A binder faces an awkward chemical problem when its site mixes acidic, basic and hydrophobic side chains: it must cover the greasy surface without stranding a charge or crowding a like one. Such a site, mostly helical, was presented to a nanobody by a DUF771 domain-containing protein from Mammaliicoccus.

Target sequence: MNTLLNIDLLNELIDQRVDEKLKELRNEQLPREMTMKELVAETGWSEYYIKKNIINRNYFRRKIEPFTTFSKNGRGKFSFDRRKMIEFIEEYKEEIIERAKNG

Starting nanobody: QVQLVESGGALVQPGGSLRLSCAASGFLVLLFPMRWYRQAPGKEREWVAYISAFLGRTSYEDSVKGRFTISRDDARNTVYLQMNSLKPEDTAVYYCAKADVGAGPDEADSWGQGTQVTVSS

Predicted structure:
Amino acid sequence: MNTLLNIDLLNELIDQRVDEKLKELRNEQLPREMTMKELVAETGWSEYYIKKNIINRNYFRRKIEPFTTFSKNGRGKFSFDRRKMIEFIEEYKEEIIERAKNG
Amino acid sequence: QVQLVESGGALVQPGGSLRLSCAASGFLVLLFPMRWYRQAPGKEREWVAYISAFLGRTSYEDSVKGRFTISRDDARNTVYLQMNSLKPEDTAVYYCAKADVGAGPDEADSWGQGTQVTVSS
């Protein structure tokens, strides 16, 4: 293989690069802010579940506070930084579920 | 300008497998949750499968769980439904659907023309 192009390897590198660019484009095309409705759709968890097991649990609340806008005076809508919330869910999903079982 | 074109429907024997494709144009599949529905003759259209926009979370109607798999290829702007262990009750026209980000399972704003799947005894 010293003097020949490996077509299979080249195709894999192209596919990887295309996937990376599509992910970057996705992040640029949607609003930076993510709504609670979107979080419900992405996780399959109800708004009640998210409030109870993430927002109203000190351990998780402290982690999301830097990128979350909470409603003022009990009014308004939650807003999250889209990228950071998705990363948080990916990192903590199993722990959230486990702690929800224990109360 | 949004278009969804389903393909891959065929006549198959029970126990067989089929992969449906849904080619999208006018929007990027990677930005939206995507769904499959089906409609048997004389019945209402029913939800079959769902894939979320970012986390890739999938969910399925109970009767197809473990047999069907939704997936997507963002580079080809295409959604797939892999159907294994097909049964006569899976006979239907299958539709691909796009929904707004955050839409519920019952909410779809664009539909394809459908592709016919027939599972003969």

Residues are numbered sequentially along each chain, without an antibody numbering scheme. Every structure and outcome here was a computed view of the interface, and nothing was measured in a laboratory. Each design was made from, and compared with, the best one so far, called the template.

## Design 1: Ala53→Val

For the Ala53→Val variant, predicted affinity rose above that of the starting nanobody. The start had no reliable placement on the target, whereas the variant settled with a backbone hydrogen bond between Val53, in CDR2, and target Glu42. Alanine has the same backbone groups, so the branched valine may have helped indirectly, by restricting the loop's shape. This design became the template.

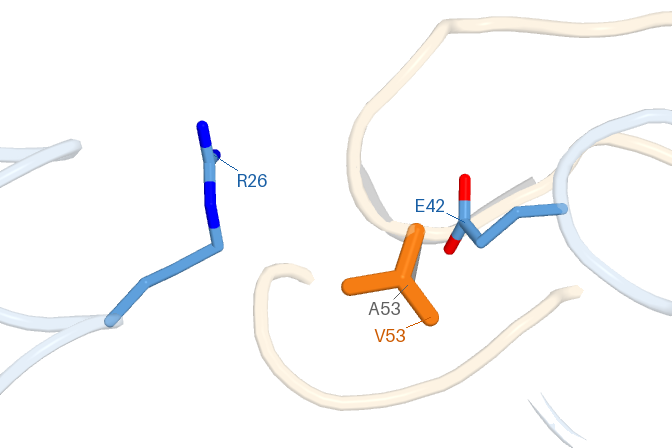
Ala53→Val near target Arg26 and Glu42, with the old side chain gray, the new one orange and target residues blue. These views use one predicted model apiece and draw its polar contacts as dashes; the text goes by what most predictions agree on, which may be fewer bonds.

## Design 2: Asp100→Glu

The binder with Asp100→Glu roughly matched the template in predicted binding. Neither acid made a lasting contact with the target from this CDR3 position. A salt bridge appeared elsewhere, between binder Glu107 and target Lys37, but brought no evident gain, and the edit was dropped.

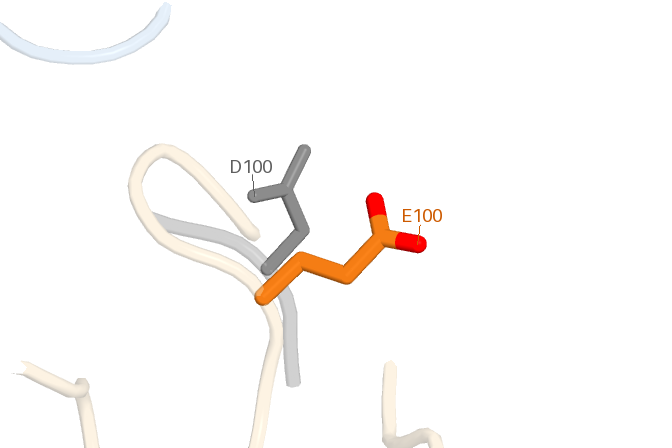
Asp100→Glu, with no target residue close enough to be drawn.

## Design 3: Val53→Lys

With Val53→Lys, interaction with the target was predicted to be strongly disfavoured. Valine had made the backbone hydrogen bond to target Glu42, while the lysine variant could not be placed with confidence. A long, charged side chain may have unsettled the loop or been repelled by nearby target arginines. Val53 stayed.

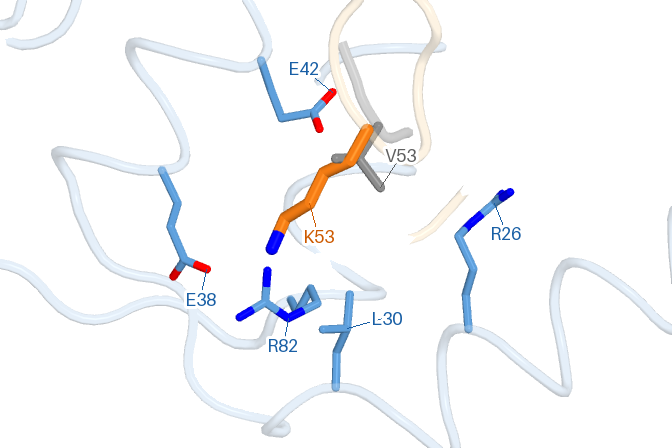
Val53→Lys laid onto the template's pose, near target Arg26, Glu38, Glu42 and Arg82.

## Design 4: Val101→Leu

Binding was modelled for Val101→Leu, and the edit helped. In CDR3, valine had rested against target Glu38; leucine kept that contact and also reached target Leu30. Its extra carbon probably let it cover hydrophobic surface beyond valine's reach. Leu101 joined Val53 in the template.

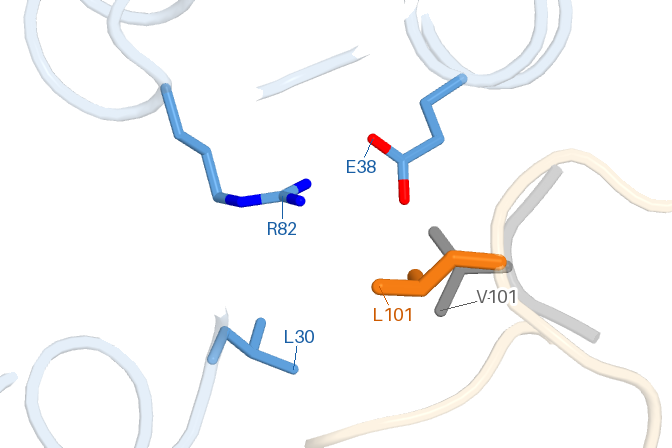
Val101→Leu beside target Leu30, Glu38 and Arg82.

## Design 5: Arg57→Asn

For the Arg57→Asn variant, computed affinity stayed about level. The CDR2 arginine had hydrogen-bonded to the backbone of target Ala41 and lain against Thr43 and Gly44, whereas asparagine touched only Thr43. The lost contacts apparently contributed little, a reminder that a visible hydrogen bond need not be a valuable one. The template was unchanged.

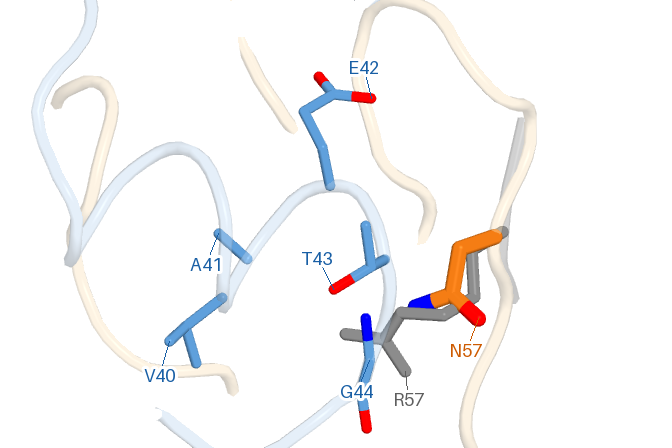
Arg57→Asn beside target Ala41, Thr43 and Gly44.

## Design 6: Leu101→Phe

The binder with Leu101→Phe was predicted to underperform the template. The ring still met target Glu38, but exchanged the contact with target Leu30 for one with Arg82. Both valine and phenylalanine missed that target leucine and fared worse, suggesting that reaching it mattered more than size alone. Leu101 was kept.

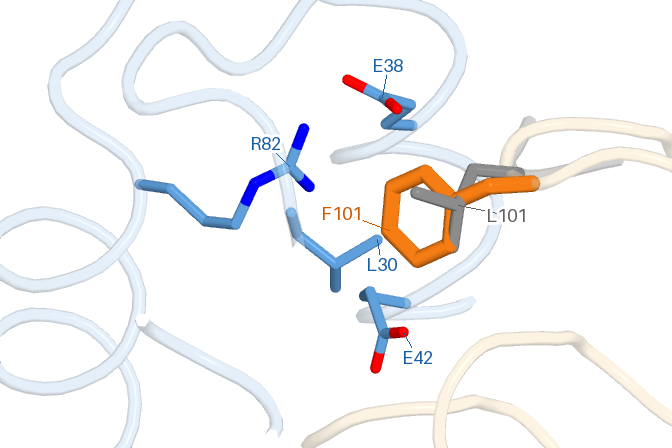
Leu101→Phe among target Leu30, Glu38, Glu42 and Arg82.

## Design 7: Leu55→Arg

Under Leu55→Arg, the modelled interaction was heavily disfavoured. In CDR2, leucine had made a backbone hydrogen bond to target Glu42 and nestled among Glu42, Thr43, Ile86, Ile89 and Glu90. With arginine, no dependable binding mode emerged. The neighbouring acids probably could not repay the cost of burying a charge against isoleucines, and the edit was discarded.

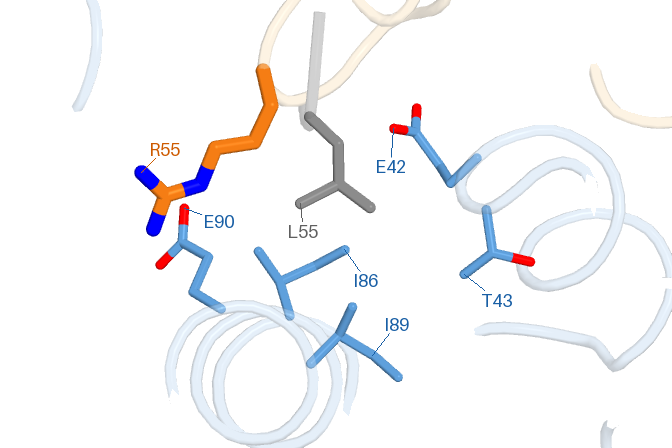
Leu55→Arg laid onto the template's pose, near target Glu42, Ile86, Ile89 and Glu90.

## Design 8: Leu30→Asp

Binding was computed for Leu30→Asp in the binder's CDR1, and the edit hurt badly. The leucine had leaned on target Arg26, and the aspartate variant had no convincing placement. An acid might seem a natural partner for arginine, but arginine also offers a hydrocarbon stem, which may have been what leucine used. The template kept its leucine.

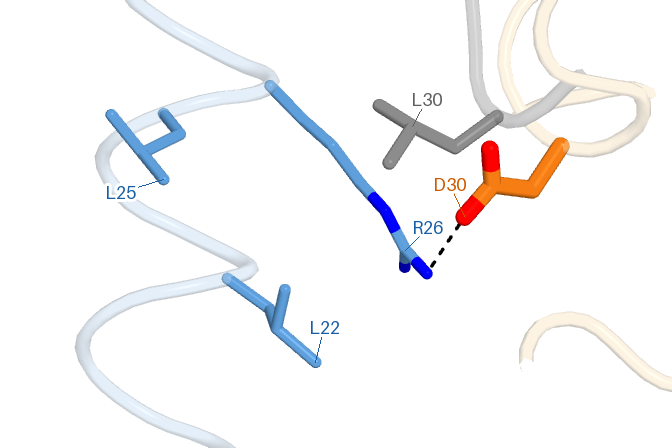
Binder Leu30→Asp near target Leu22, Leu25 and Arg26.

## Design 9: Phe54→Glu

For the Phe54→Glu variant, predicted affinity rose. The CDR2 phenylalanine had touched target Arg26, Leu30, Glu42, Arg82 and Ile86. Glutamate gave up Arg26, retained the rest along with the backbone hydrogen bond to Glu42, and formed a salt bridge with Arg82. Elsewhere, binder Leu101 gained target Pro31, and binder Leu55 lost target Thr43.

A polar side chain may have suited these partly charged surroundings better than a bulky ring, even with the like charge of Glu42 close by. Glu54 entered the template.

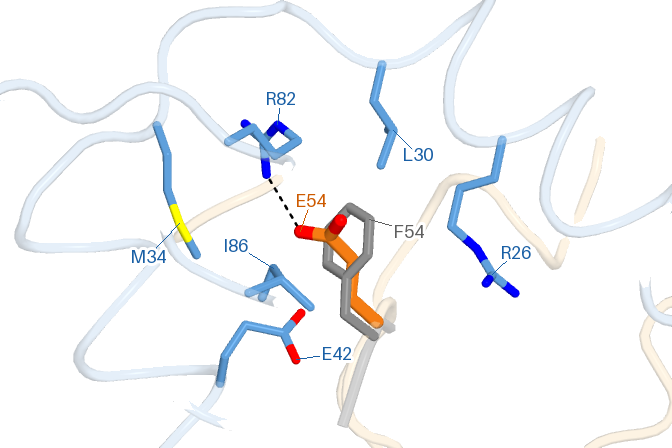
Phe54→Glu among target Arg26, Leu30, Glu42, Arg82 and Ile86.

## Design 10: Leu55→Lys

The binder with Leu55→Lys fell far short of the template in predicted binding. Leucine's contacts with target Glu42, Ile86, Ile89 and Glu90 gave way to an uncertain placement of the whole nanobody. Lysine thus echoed arginine, supporting the inference that this hydrophobic patch tolerated a positive charge poorly. Leu55 stayed.

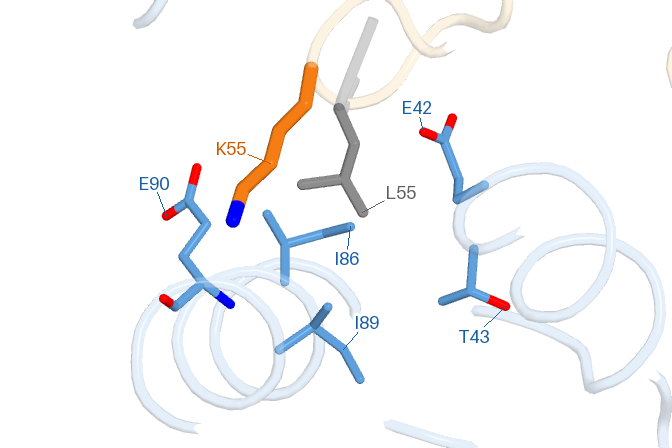
Leu55→Lys laid onto the template's pose, beside target Glu42, Ile86, Ile89 and Glu90.

## Design 11: Leu31→Asn

With Leu31→Asn, the computed interaction was disfavoured. This CDR1 leucine had lain across target Arg26, Gln29 and Leu30. Asparagine hydrogen-bonded to Gln29 and still touched target Leu30, but lost Arg26, while binder Leu101 parted from target Pro31. The new bond may not have repaid the cost of stripping water from an amide. The edit was not carried forward.

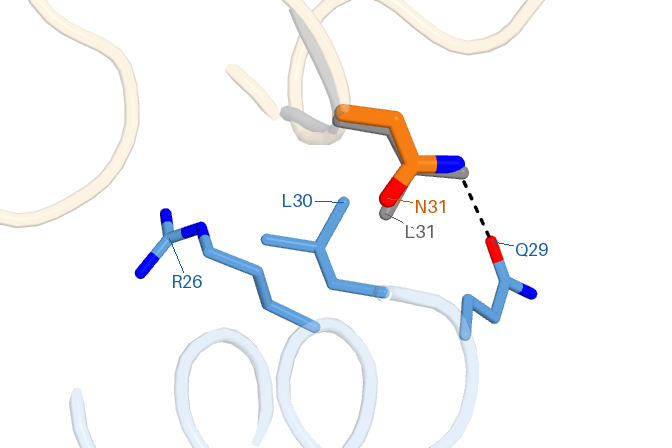
Leu31→Asn beside target Arg26, Gln29 and Leu30.

## Design 12: Tyr50→Pro

Binding was modelled for Tyr50→Pro, which neither helped nor hurt appreciably. Tyrosine, at the start of CDR2, had only grazed target Ala41, and proline made no persistent contact. The position seemed peripheral to the interface, although that did not establish that proline would be harmless to folding. Tyr50 remained.

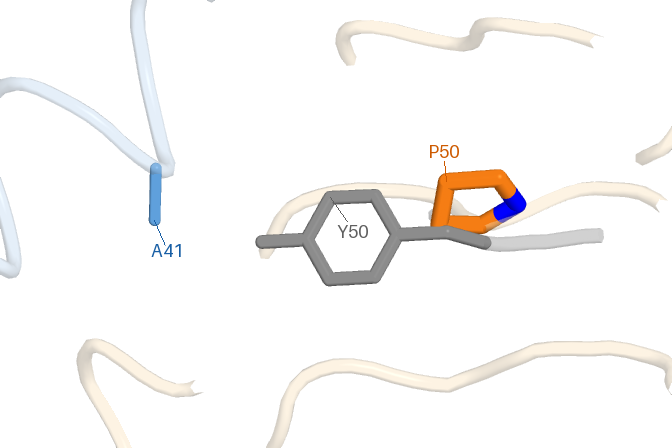
Tyr50→Pro near target Ala41.

## Design 13: Leu31→Gly

For the Leu31→Gly variant, expected affinity held roughly level. Leucine's contacts with target Arg26, Gln29 and Leu30 shrank to a light brush against the last, while the binder's own Leu30 picked up target Leu25, perhaps in compensation. Since the side chain could be removed, asparagine's setback probably reflected something other than the mere loss of leucine. The template stood.

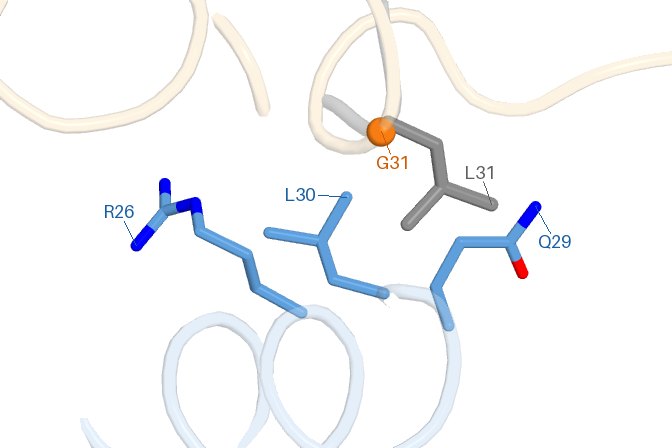
Leu31→Gly beside target Arg26, Gln29 and Leu30.

## Design 14: Glu107→Tyr

The binder with Glu107→Tyr was predicted to bind about as well as the template. In the template, this CDR3 glutamate formed a salt bridge with target Lys37, whereas tyrosine found no steady partner. Salt bridges exposed to water often yield little net energy, which may have been the case here. The edit was set aside.

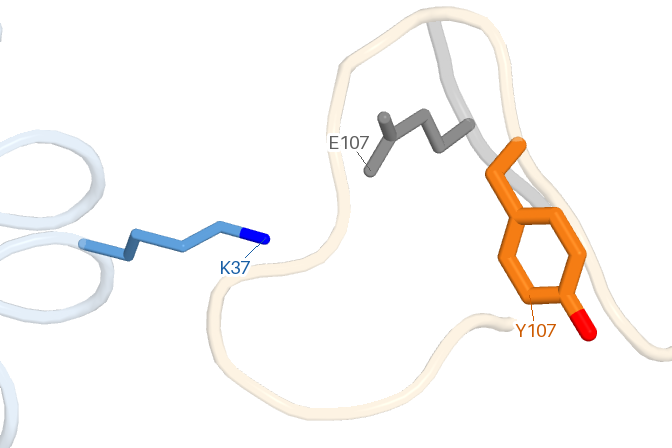
Glu107→Tyr near target Lys37.

## Design 15: Glu107→Gln

Under Glu107→Gln, the modelled interaction was essentially unaffected. Glutamine preserved glutamate's size without its charge, and the bridge to target Lys37 vanished with nothing in its place. This cleaner comparison again suggested that the ion pair was dispensable. The template retained Glu107.

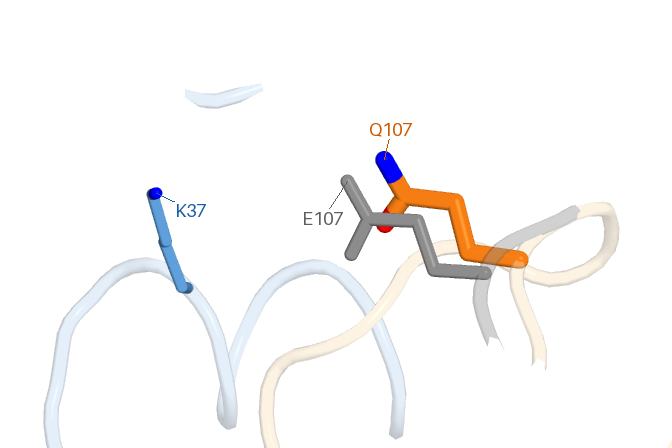
Glu107→Gln near target Lys37.

## Design 16: Glu54→Lys

Binding was computed for Glu54→Lys, and it suffered severely. Glutamate had paired with target Arg82 and sat against target Leu30, Glu42 and Ile86; the lysine variant had no trustworthy docked arrangement. Repulsion from Arg82, and perhaps Arg26, plausibly outweighed any attraction to Glu42. Glu54 stayed.

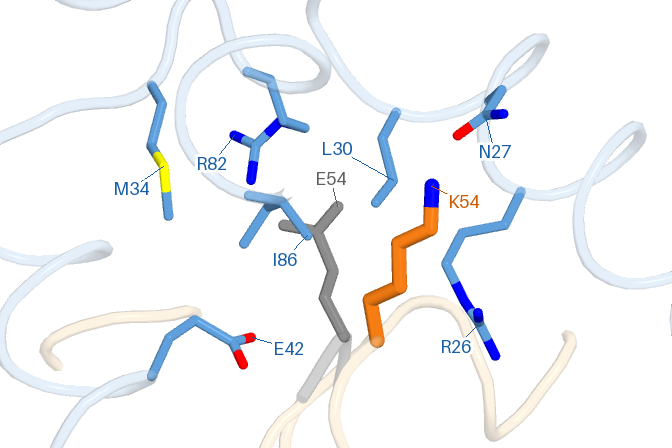
Glu54→Lys laid onto the template's pose, among target Arg26, Leu30, Glu42, Arg82 and Ile86.

## Design 17: Ser52→Asp

For the Ser52→Asp variant, predicted affinity fell sharply. The CDR2 serine had pressed against target Glu42 and hydrogen-bonded to it, but with aspartate the complex was no longer well defined. A hydroxyl can donate a hydrogen bond to a carboxylate, whereas a second carboxylate probably repelled it. Ser52 was retained.

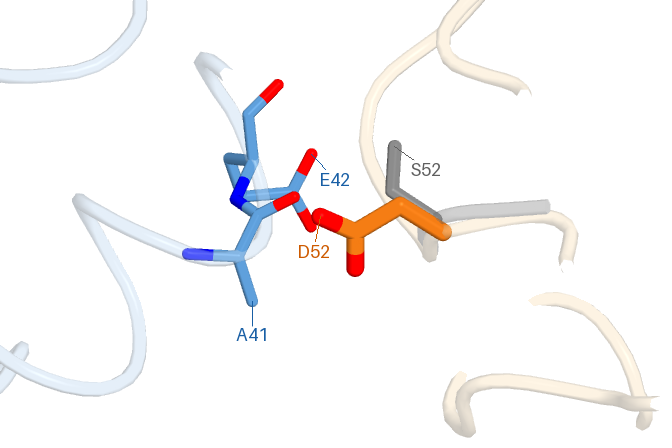
Ser52→Asp laid onto the template's pose, beside target Ala41 and Glu42.

## Design 18: Arg57→Asn

The binder with Arg57→Asn, now made on the template carrying Glu54, roughly matched it in predicted binding. This time asparagine preserved arginine's hydrogen bond to the backbone of target Ala41 and its contacts with Glu42 and Thr43, losing Gly44. Binder Glu54 also gained target Arg26. Similar outcomes on both templates suggested that arginine's charge and length were unnecessary, but the edit was not adopted.

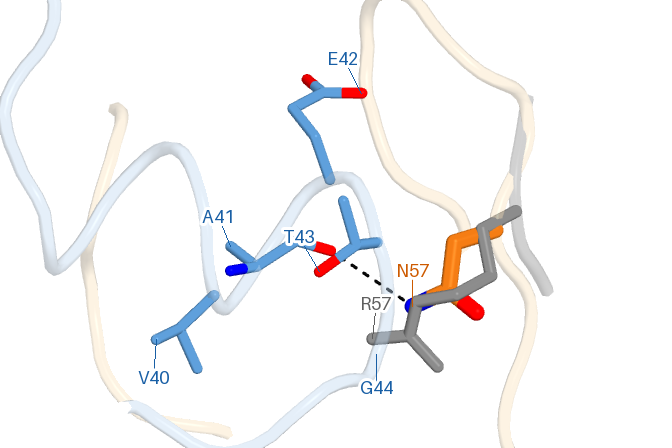
Arg57→Asn beside target Ala41, Glu42, Thr43 and Gly44.

## Design 19: Glu54→Ser

With Glu54→Ser, the computed interaction was little affected. Serine lost the salt bridge to target Arg82 and the contact with target Leu30, but kept Ile86 and the backbone hydrogen bond to Glu42. It also replaced the like-charge encounter with Glu42 by a further hydrogen bond, while binder Val53 gained a backbone hydrogen bond to target Arg26. These changes may have offset each other, so the salt bridge did not appear essential. The template kept Glu54.

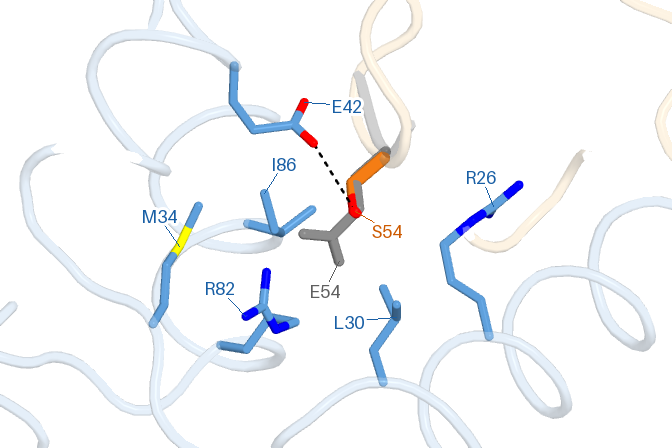
Glu54→Ser among target Arg26, Leu30, Glu42, Arg82 and Ile86.

## What the predictions favoured

The best design was design 9, carrying Ala53→Val/Phe54→Glu/Val101→Leu. It was predicted to bind far better than the start, although its interface was modelled with only moderate confidence.

Final nanobody: QVQLVESGGALVQPGGSLRLSCAASGFLVLLFPMRWYRQAPGKEREWVAYISVELGRTSYEDSVKGRFTISRDDARNTVYLQMNSLKPEDTAVYYCAKADLGAGPDEADSWGQGTQVTVSS

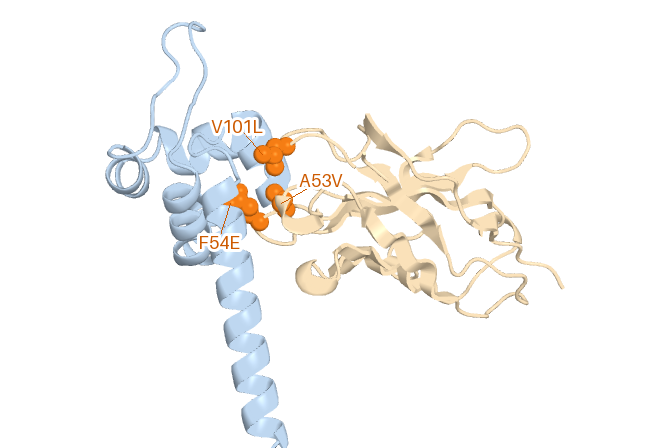
The whole final complex, with the target pale blue, the binder pale orange and side chains that differ from the start as orange spheres.

The predictions favoured an interface carried by CDR2 around target Glu42: a small hydrogen-bond donor at binder position 52, valine at 53, glutamate or serine at 54, and leucine at 55 against target Ile86 and Ile89. Aliphatic side chains supported this core, with binder Leu30 on target Arg26 and binder Leu101 reaching target Leu30 and Pro31. Binder positions 50, 57, 100 and 107 tolerated the replacements tried, and position 31 accepted leucine or glycine.

The edits to avoid most, according to the predictions, were a positive charge at binder position 53, 54 or 55 and aspartate at 30 or 52. Asparagine at 31 and phenylalanine at 101 carried smaller penalties. On this mixed surface, a nearby opposite charge was not enough to justify replacing a well-placed leucine with a charged residue.